Substitutions in a minibinder against a GNAT family acetyltransferase

The target was a GNAT family acetyltransferase from Hasllibacter halocynthiae.

Target sequence: MRARIRPFRAADAWTCRRIMYDSIHVGAARHYDRAQRAAWIDSPQPPESWLDRLADHVTLLAEEVTAEADLPVAFGTMRRDGYLDLLFVRPEVIGRGVAGPLLDALEEGVADACPPRFHARASLMARPFLERRGWSVTAEAPQTRTGVTLPAFDMEWIVLGSEDAA

Starting binder, an 87-residue miniprotein: MEWKLSPEDRQRLIARLRAELAKGGPGEDDLQNLIWAVEIGRDEAAEIVAREVIEDLKPMTSEPQIRFREFIERVLAFLLEHMRPSQ

Structure prediction before any mutation:
């Protein structure tokens, strides 16, 4: 599938929340049980902080272009220090080559800040994707929310050149 | 300085948006986004959303999409007329 990547706009806030919700509750069901998915995200309703979380950083959407509409199918958010905060793909398009170009665009979107590395706290689903792109696990980082533990991993990719720029 | 609707005008706008959503026409996600922004008091963000939705709808030619764009234009006009500087 070919997807067009574009910047986040305030009009996308609700849609991005829906993508995240569906990605977790449907897309992550093979890795996290129902209690874990609910502890991760309990409602498709965005919290009050949602707009700022997306607008204050580099946030991009991937859209499937159809004859009738451009359909948002993925989004991601990266902070200027290289932290990948969010990367979610709708369940219907998983494995169709959307996440890689989106991550590339996020990394490019913060390049002017010259982050020395990209890093994330990765889910069980995200870890193999990031490993295939050369990221490494640096620690197990389980998350506890409302008494429920979610397996997760700290991961990083050290930007070449930046190691030399010290 | 942030521009905000009075509590009365906020509730009036939310009621109009919910009534439009209940019709089941185009723009369900756009209406949900606007309702959410106004409910949490992000009225300047709601203005931005309305402008963005109008731009997206400008090339659309179906009668329901045209009517929806015209509705959102009225939402924008309401926001511009009724928002005031907050203290």
């Amino acid at each position: 599938m070919r997807a067009r990547i574009r910047p986040f706009r305030a009009a996308d806030a609700w849609t991005c929340r829906r993508i995240m919700y569906d990605s977790i509750h449907v897309g992550a069901a093979r890795h996290y049980d129902r209690a874990q998915r609910a502890a991760w995200i309990d409602s498709p309703q965005p919290p009050e902080s949602w707009l700022d979380r997306l607008a204050d950083h580099v946030t991009l959407l991937a859209e499937e272009v159809t004859a009738e509409a451009d359909l948002p199918v993925a989004f991601g958010t990266m902070r200027r220090d290289g932290y990948l905060d969010l990367l979610f793909v709708r369940p219907e398009v998983i494995g169709r080559g959307v996440a890689g170009p989106l991550l590339d665009a996020l990394e490019e979107g913060v390049a002017d800040a010259c982050p020395p590395r990209f890093h994330a706290r990765a889910s069980l689903m995200a870890r193999p994707f990031l490993e295939r792109r050369g990221w490494s696990v640096t620690a197990e980082a389980p998350q506890t929310r409302t008494g429920v533990t979610l397996p997760a991993f700290d991961m990083e990719w050290i930007v070449l050149g930046s190691e030399d720029a010290a | 300085m942030e521009w905000k609707l009075s509590p009365e005008d906020r509730q009036r706008l939310i009621a109009r948006l919910r009534a439009e959503l209940a019709k089941g026409g185009p723009g369900e996600d756009d209406l949900q986004n606007l309702i959410w922004a106004v409910e949490i008091g992000r009225d300047e963000a709601a203005e931005i959303v309305a402008r963005e939705v109008i731009e997206d709808l400008k090339p659309m030619t179906s009668e329901p999409q045209i009517r929806f764009r015209e509705f959102i234009e009225r939402v924008l006009a309401f926001l511009l007329e009724h928002m005031r500087p907050s203290q």

All structures and binding outcomes here were computed predictions, and none was checked by experiment.

The p.Glu39Arg mutant was built from the starting design and was predicted to be the weaker binder. Glu39, in the binder's second helix, had only grazed the target's Gln45. With arginine there, the complex could not be modelled reliably. Reversing the charge may have disturbed the edge of the interface, but so faint a contact did not explain the result. Glu39 stayed.

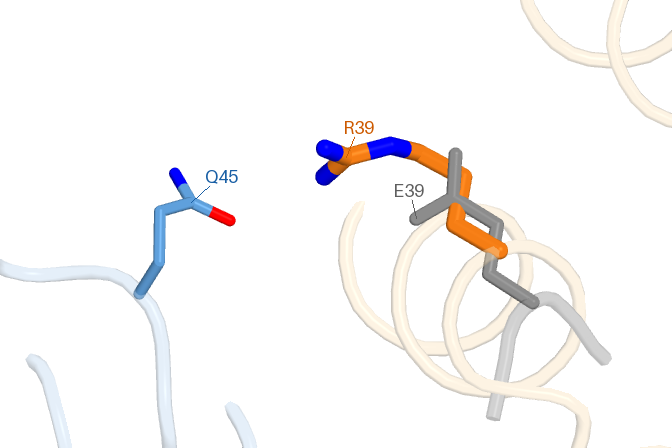
Binder p.Glu39Arg beside target Gln45, with the old side chain in gray, the new one in orange and the target in blue. Here and below, any dashes link polar atoms that lie close in one sampled model; only those that persist from model to model count as bonds in the text.

The p.Asp56Phe substitution was a large loss for predicted binding. Asp56, in the binder's third helix, had formed a salt bridge with Arg9 in a target loop, and the mutant had no dependable docked position. Phenylalanine is bulky and uncharged, so it could not have preserved that pairing. The aspartate was kept.

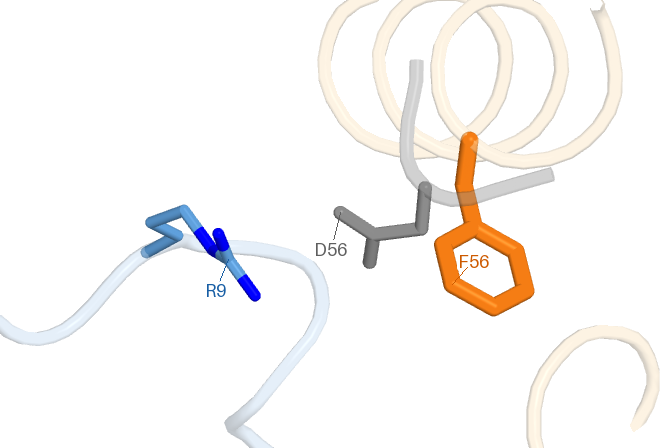
Binder p.Asp56Phe with target Arg9.

With p.Asp29Glu, the binder was likely poorer than the best design so far, still the starting sequence. Asp29, in the second helix, had packed against the target's Trp14, whereas the mutant's placement was uncertain. Glutamate keeps the charge and adds one methylene group, which suggested that side-chain length mattered here. Asp29 remained.

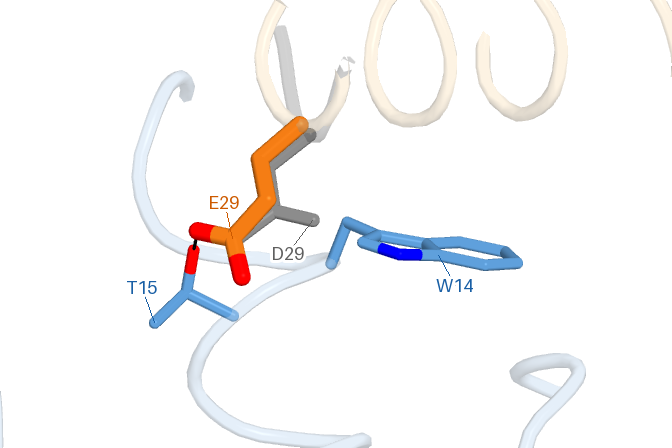
Binder p.Asp29Glu with target Trp14 and Thr15.

With p.Glu52Gln, computed binding came out stronger than for the best design so far. The binder's Glu52, in the third helix, had packed on the target's Arg9 and Ala11 and hydrogen-bonded to the backbone of Ala10 and Ala11. Glutamine kept the packing and the bond to Ala11, so added contacts did not account for the gain. A neutral amide may have been easier to bury against the target's backbone than a carboxylate, which is costly to strip of water. Gln52 was carried forward.

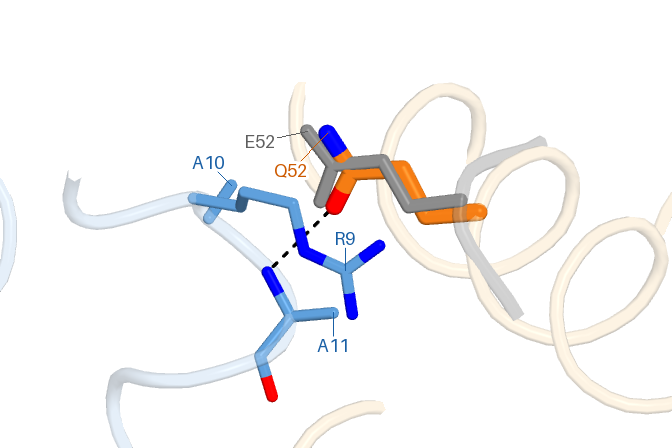
Binder p.Glu52Gln with target Arg9, Ala10 and Ala11.

Introduced into the best design so far, p.Arg16Met tightened predicted binding. Position 16 lay in the binder's first helix, and neither arginine nor methionine touched the target consistently. The contacts therefore offered no explanation, and any effect was presumably indirect. Met16 was retained alongside Gln52.

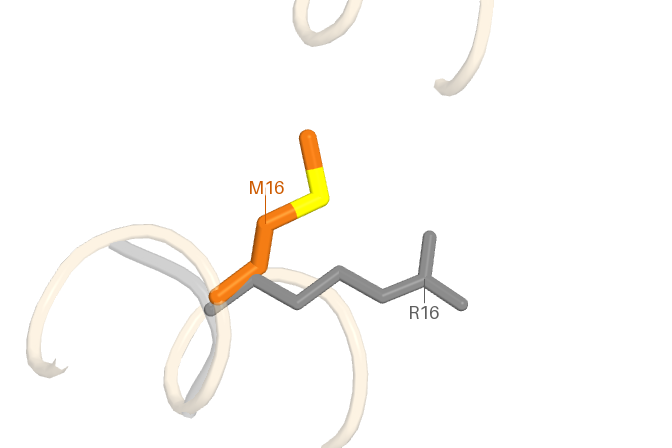
Binder p.Arg16Met, with no target residue near enough to be drawn.

Applied next, p.Val49Ala yielded a much tighter binder in the predictions. Val49, in the third helix, had packed on the target's Ala10 and Ala11, and alanine did the same with less bulk. Elsewhere, the binder's Asn33 gained packing on target Ala11, its Arg42 gained packing on target Leu51, and its Gln52 again lay against target Arg9. The branched valine may have held the two surfaces apart, with a lone methyl group letting them settle closer. Ala49 joined the best design so far.

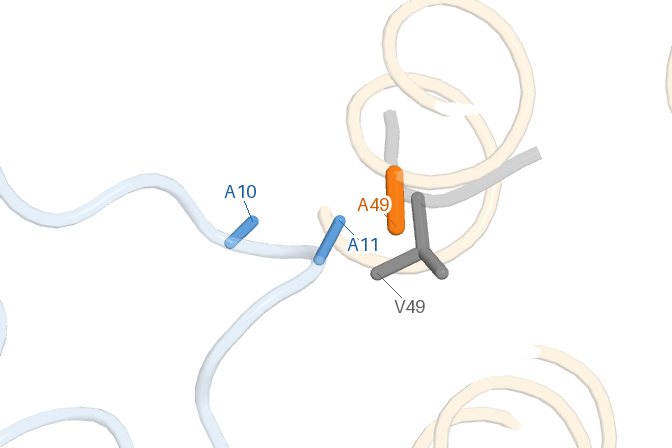
Binder p.Val49Ala with target Ala10 and Ala11.

The p.Glu39Arg mutant was built again, now from the design carrying Met16, Ala49 and Gln52, and it was predicted to be by far the weaker binder. This time the complex could be modelled, and arginine brushed the target's Gln45 just as glutamate had. The contacts again left the loss unexplained, but the same result in two backgrounds argued against arginine here. Glu39 was kept.

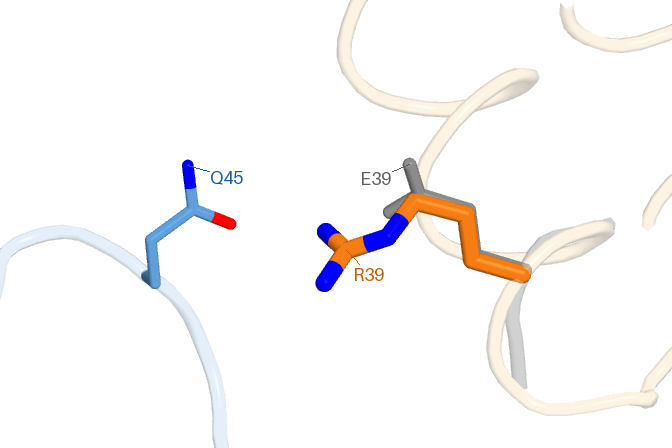
Binder p.Glu39Arg with target Gln45.

The p.Trp36Leu substitution was a severe loss for modelled binding. Trp36, in the binder's second helix, had packed on the target's Ala13, Trp14, Pro46, Trp50 and Leu51 and hydrogen-bonded to the backbone of Pro46. No trustworthy arrangement emerged for the mutant. Leucine is hydrophobic but lacks both the broad, flat ring and its hydrogen-bond donor, so hydrophobicity alone seemed insufficient. Trp36 stayed.

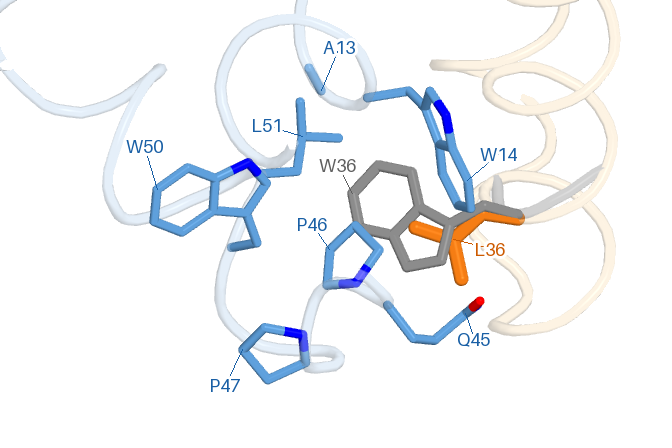
Binder p.Trp36Leu laid onto the earlier design's pose, with target residues including Ala13, Trp14, Pro46, Trp50 and Leu51.

With p.Ile40Met, the binder was likely far poorer than the best design so far. Ile40, in the second helix, had packed on the target's Glu48, and methionine did too, so the contacts did not reveal the cause. One possibility was that compact, branched isoleucine filled the space more snugly than a long, flexible chain. Ile40 was retained.

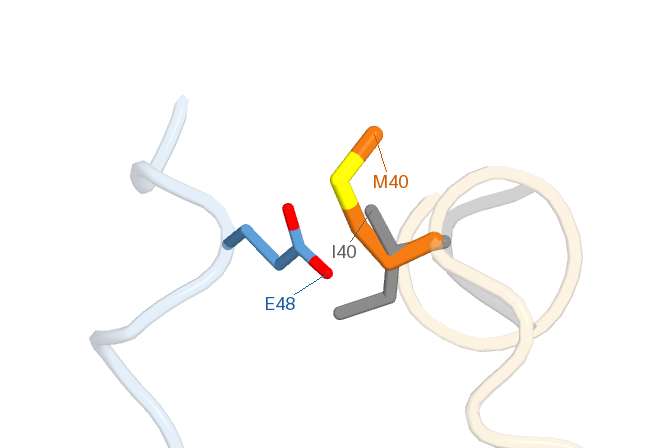
Binder p.Ile40Met with target Glu48.

With p.Trp36Lys, predicted binding came out much weaker than for the best design so far. Tryptophan had rested among the target's Ala13, Trp14, Pro46, Trp50 and Leu51, and the lysine mutant could not be placed with confidence. Like leucine, lysine offered no ring to cover this surface, and it would also have brought a charge into nonpolar surroundings. The substitution was dropped.

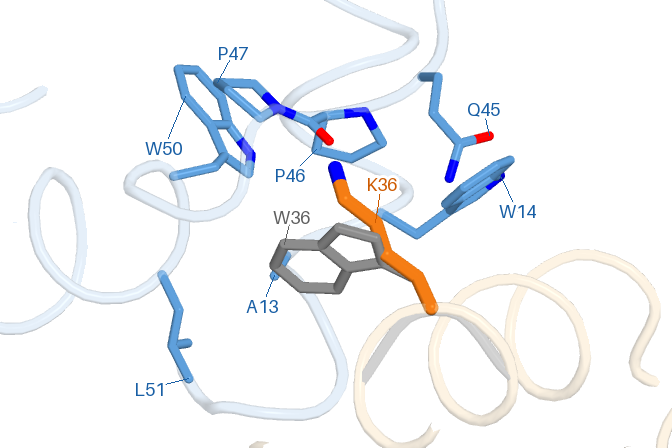
Binder p.Trp36Lys laid onto the earlier design's pose, with target residues including Ala13, Trp14, Pro46, Trp50 and Leu51.

Introduced at the same position, p.Trp36Tyr greatly loosened computed binding. Tyrosine still packed on the target's Ala13, Pro46 and Leu51, but it lost Trp14 and Trp50. It hydrogen-bonded to the backbone of target Pro47 and Leu51 instead of Pro46, while the binder's Asn33 gained a bond to the backbone of target Ala13. The new bonds evidently did not compensate. Together, the replacements suggested that the site needed the full size and shape of the indole ring, and Trp36 remained.

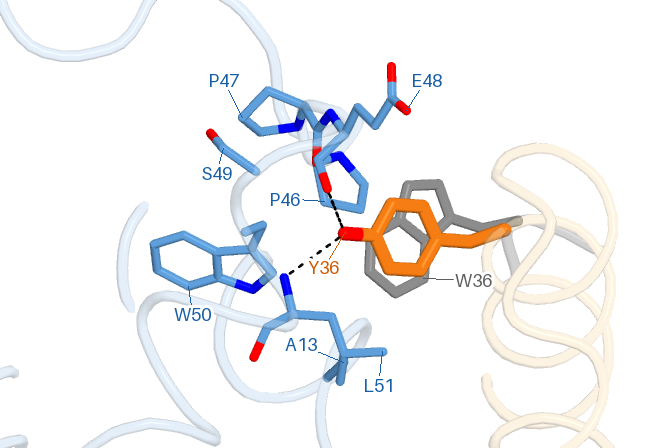
Binder p.Trp36Tyr with target residues including Ala13, Pro46, Pro47, Trp50 and Leu51.

Applied to the best design so far, p.Arg42Met yielded a far looser binder in the predictions. Arg42, in the binder loop after the second helix, had packed on the target's Leu51 and formed a salt bridge with the target's Asp52. The mutant's docking was unresolved. Methionine can mimic arginine's hydrocarbon stem but not its charged tip, which pointed to the salt bridge as the important part. Arg42 stayed.

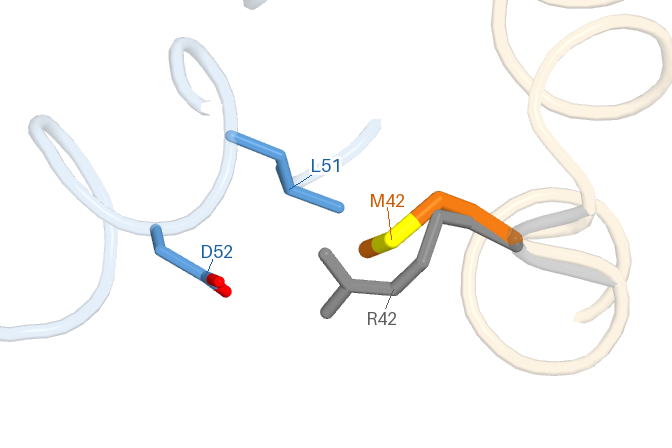
Binder p.Arg42Met laid onto the earlier design's pose, with target Leu51 and Asp52.

The p.Arg42Gln mutant was built from the same design and was predicted to be a much weaker binder. In place of arginine's contacts with target Leu51 and Asp52, there was again no credible model of the complex. Glutamine can donate hydrogen bonds, but it is shorter and neutral. With both a nonpolar and a polar replacement faring badly, a long, positively charged side chain seemed necessary, and Arg42 was kept.

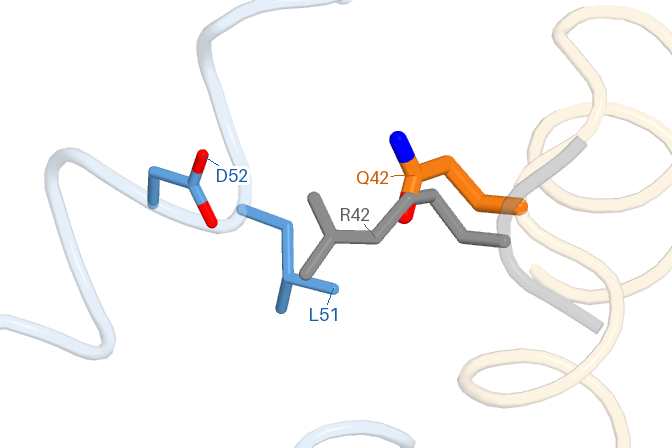
Binder p.Arg42Gln with target Leu51 and Asp52.

The p.Asp56Glu substitution was a major loss for expected binding. The binder's Asp56 had paired with the target's Arg9, and although glutamate carries the same charge, the mutant found no convincing position on the target. Read alongside the phenylalanine result, this suggested that the salt bridge needed a carboxylate at a particular distance from the helix. Asp56 remained.

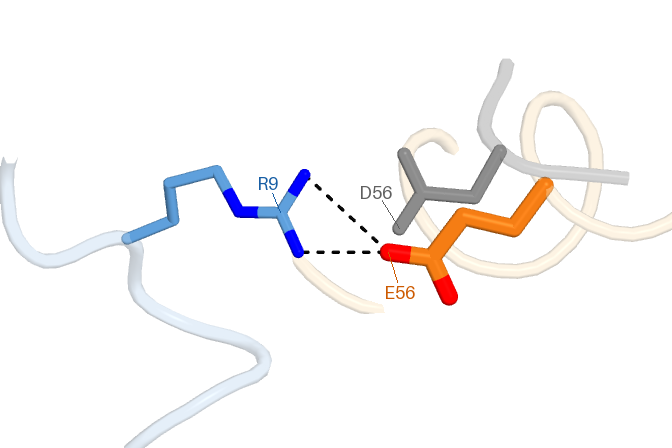
Binder p.Asp56Glu with target Arg9.

With p.Gln52Tyr, the binder was likely poorer than the best design so far. In that design, Gln52 packed on the target's Arg9 and Ala11 and hydrogen-bonded to the backbone of both Ala10 and Ala11. Tyrosine kept only the packing on Arg9, although the binder's Ile48 gained contact with target Ala10. The rigid ring probably could not reach the backbone as glutamate and glutamine had. Gln52 was retained.

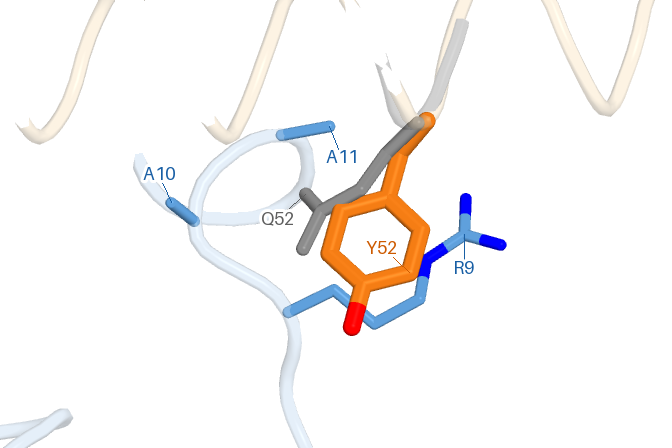
Binder p.Gln52Tyr with target Arg9, Ala10 and Ala11.

With p.Val53Phe, modelled binding came out far weaker than for the best design so far. Val53, in the third helix, had only skimmed the target's Ala11. Phenylalanine packed against it, but the binder's Asn33 lost its own packing on that residue. As at position 49, extra bulk near Ala11 may have propped the surfaces apart, showing that a fuller contact need not mean a better fit. Val53 stayed.

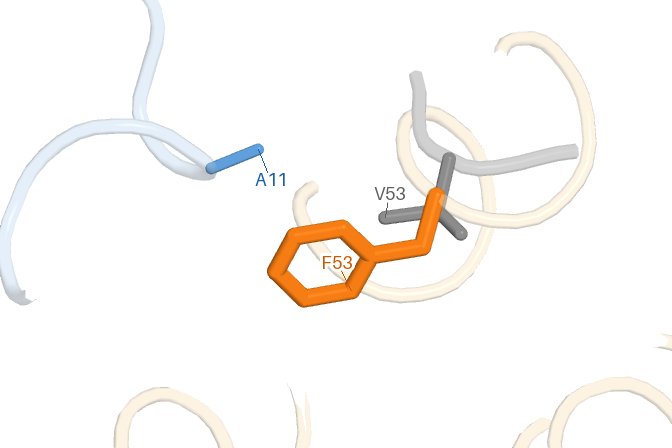
Binder p.Val53Phe with target Ala11.

Introduced into the best design so far, p.Ala37Leu tightened predicted binding. Ala37, in the second helix, had made no consistent contact with the target, whereas leucine lightly touched target Ala10 and Leu51. Meanwhile, the binder's Asn33 lost its packing on target Ala11, and its Arg42 lost its packing on target Leu51. Leucine may have filled a nonpolar gap or steadied the binder's helices, but these mixed changes did not clearly explain the gain. Leu37 was carried forward.

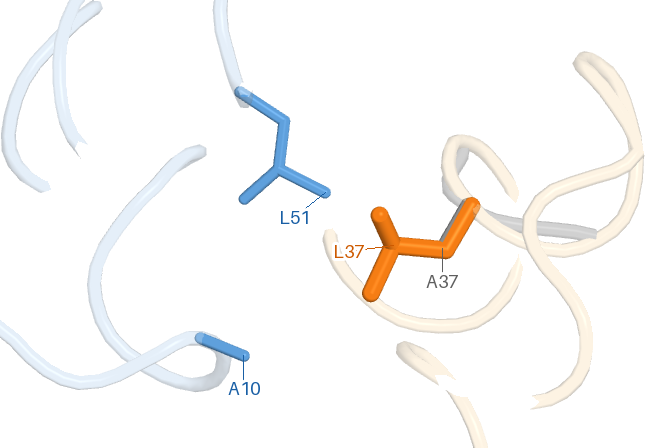
Binder p.Ala37Leu with target Ala10 and Leu51.

Applied to that design, p.Met16Arg yielded a binder predicted to be about equivalent. The substitution restored the original residue in the first helix, and again neither side chain made lasting contact with the target. Methionine's earlier advantage thus seemed to depend on the background, or to be less firm than it had looked. Met16 was left in place.

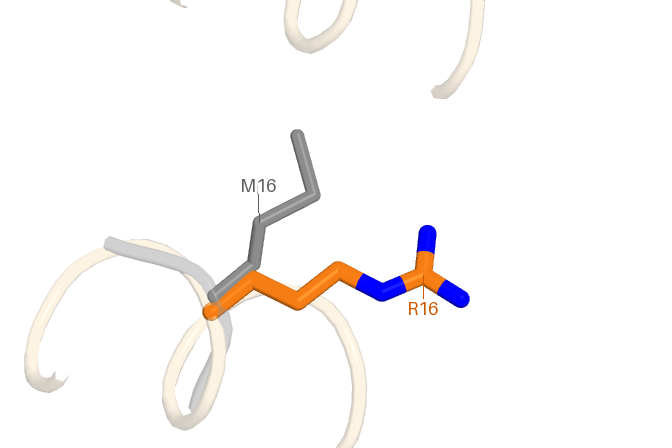
Binder p.Met16Arg, with no target residue near enough to be drawn.

The best design overall carried p.Arg16Met, p.Ala37Leu, p.Val49Ala and p.Glu52Gln. It was predicted to bind far better than the starting design, and its interface was modelled with confidence.

Final sequence: MEWKLSPEDRQRLIAMLRAELAKGGPGEDDLQNLIWLVEIGRDEAAEIAARQVIEDLKPMTSEPQIRFREFIERVLAFLLEHMRPSQ

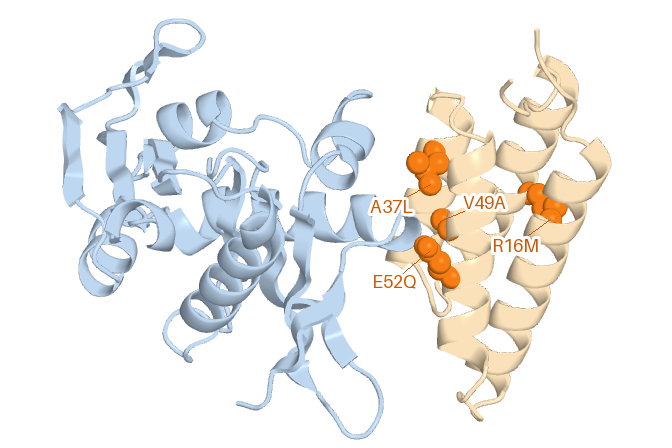
The whole final complex, with the target in pale blue, the binder in pale orange and the side chains that differ from the start as orange spheres.

Against this target, the predictions favored a tryptophan at binder position 36, spread across target Ala13, Trp14, Pro46, Trp50 and Leu51, with no good substitute in leucine, lysine or tyrosine. They also favored two salt bridges, from binder Arg42 to target Asp52 and from binder Asp56 to target Arg9. Neutral replacements fared badly at both positions, as did the longer acid at 56.

Around target Ala10 and Ala11, the predictions favored a close approach, with a small alanine at binder position 49, a neutral glutamine at 52 to bond with the backbone, and no aromatic bulk at 52 or 53. Beside target Trp14, they preferred a short aspartate at binder position 29, which in the final design also hydrogen-bonded to target Thr15. The binder's Gln32 and Asn33 packed on Trp14 as well, and Asn33 bonded to the backbone of target Ala10, Ala11 and Trp14, though neither position was varied.

Elsewhere on the binder, the predictions favored leucine over alanine at 37, isoleucine over methionine at 40 and glutamate over arginine at 39, with no firm preference at 16. Overall, they favored keeping the tryptophan and the charged pairs intact while avoiding crowding near the target's Ala10 and Ala11.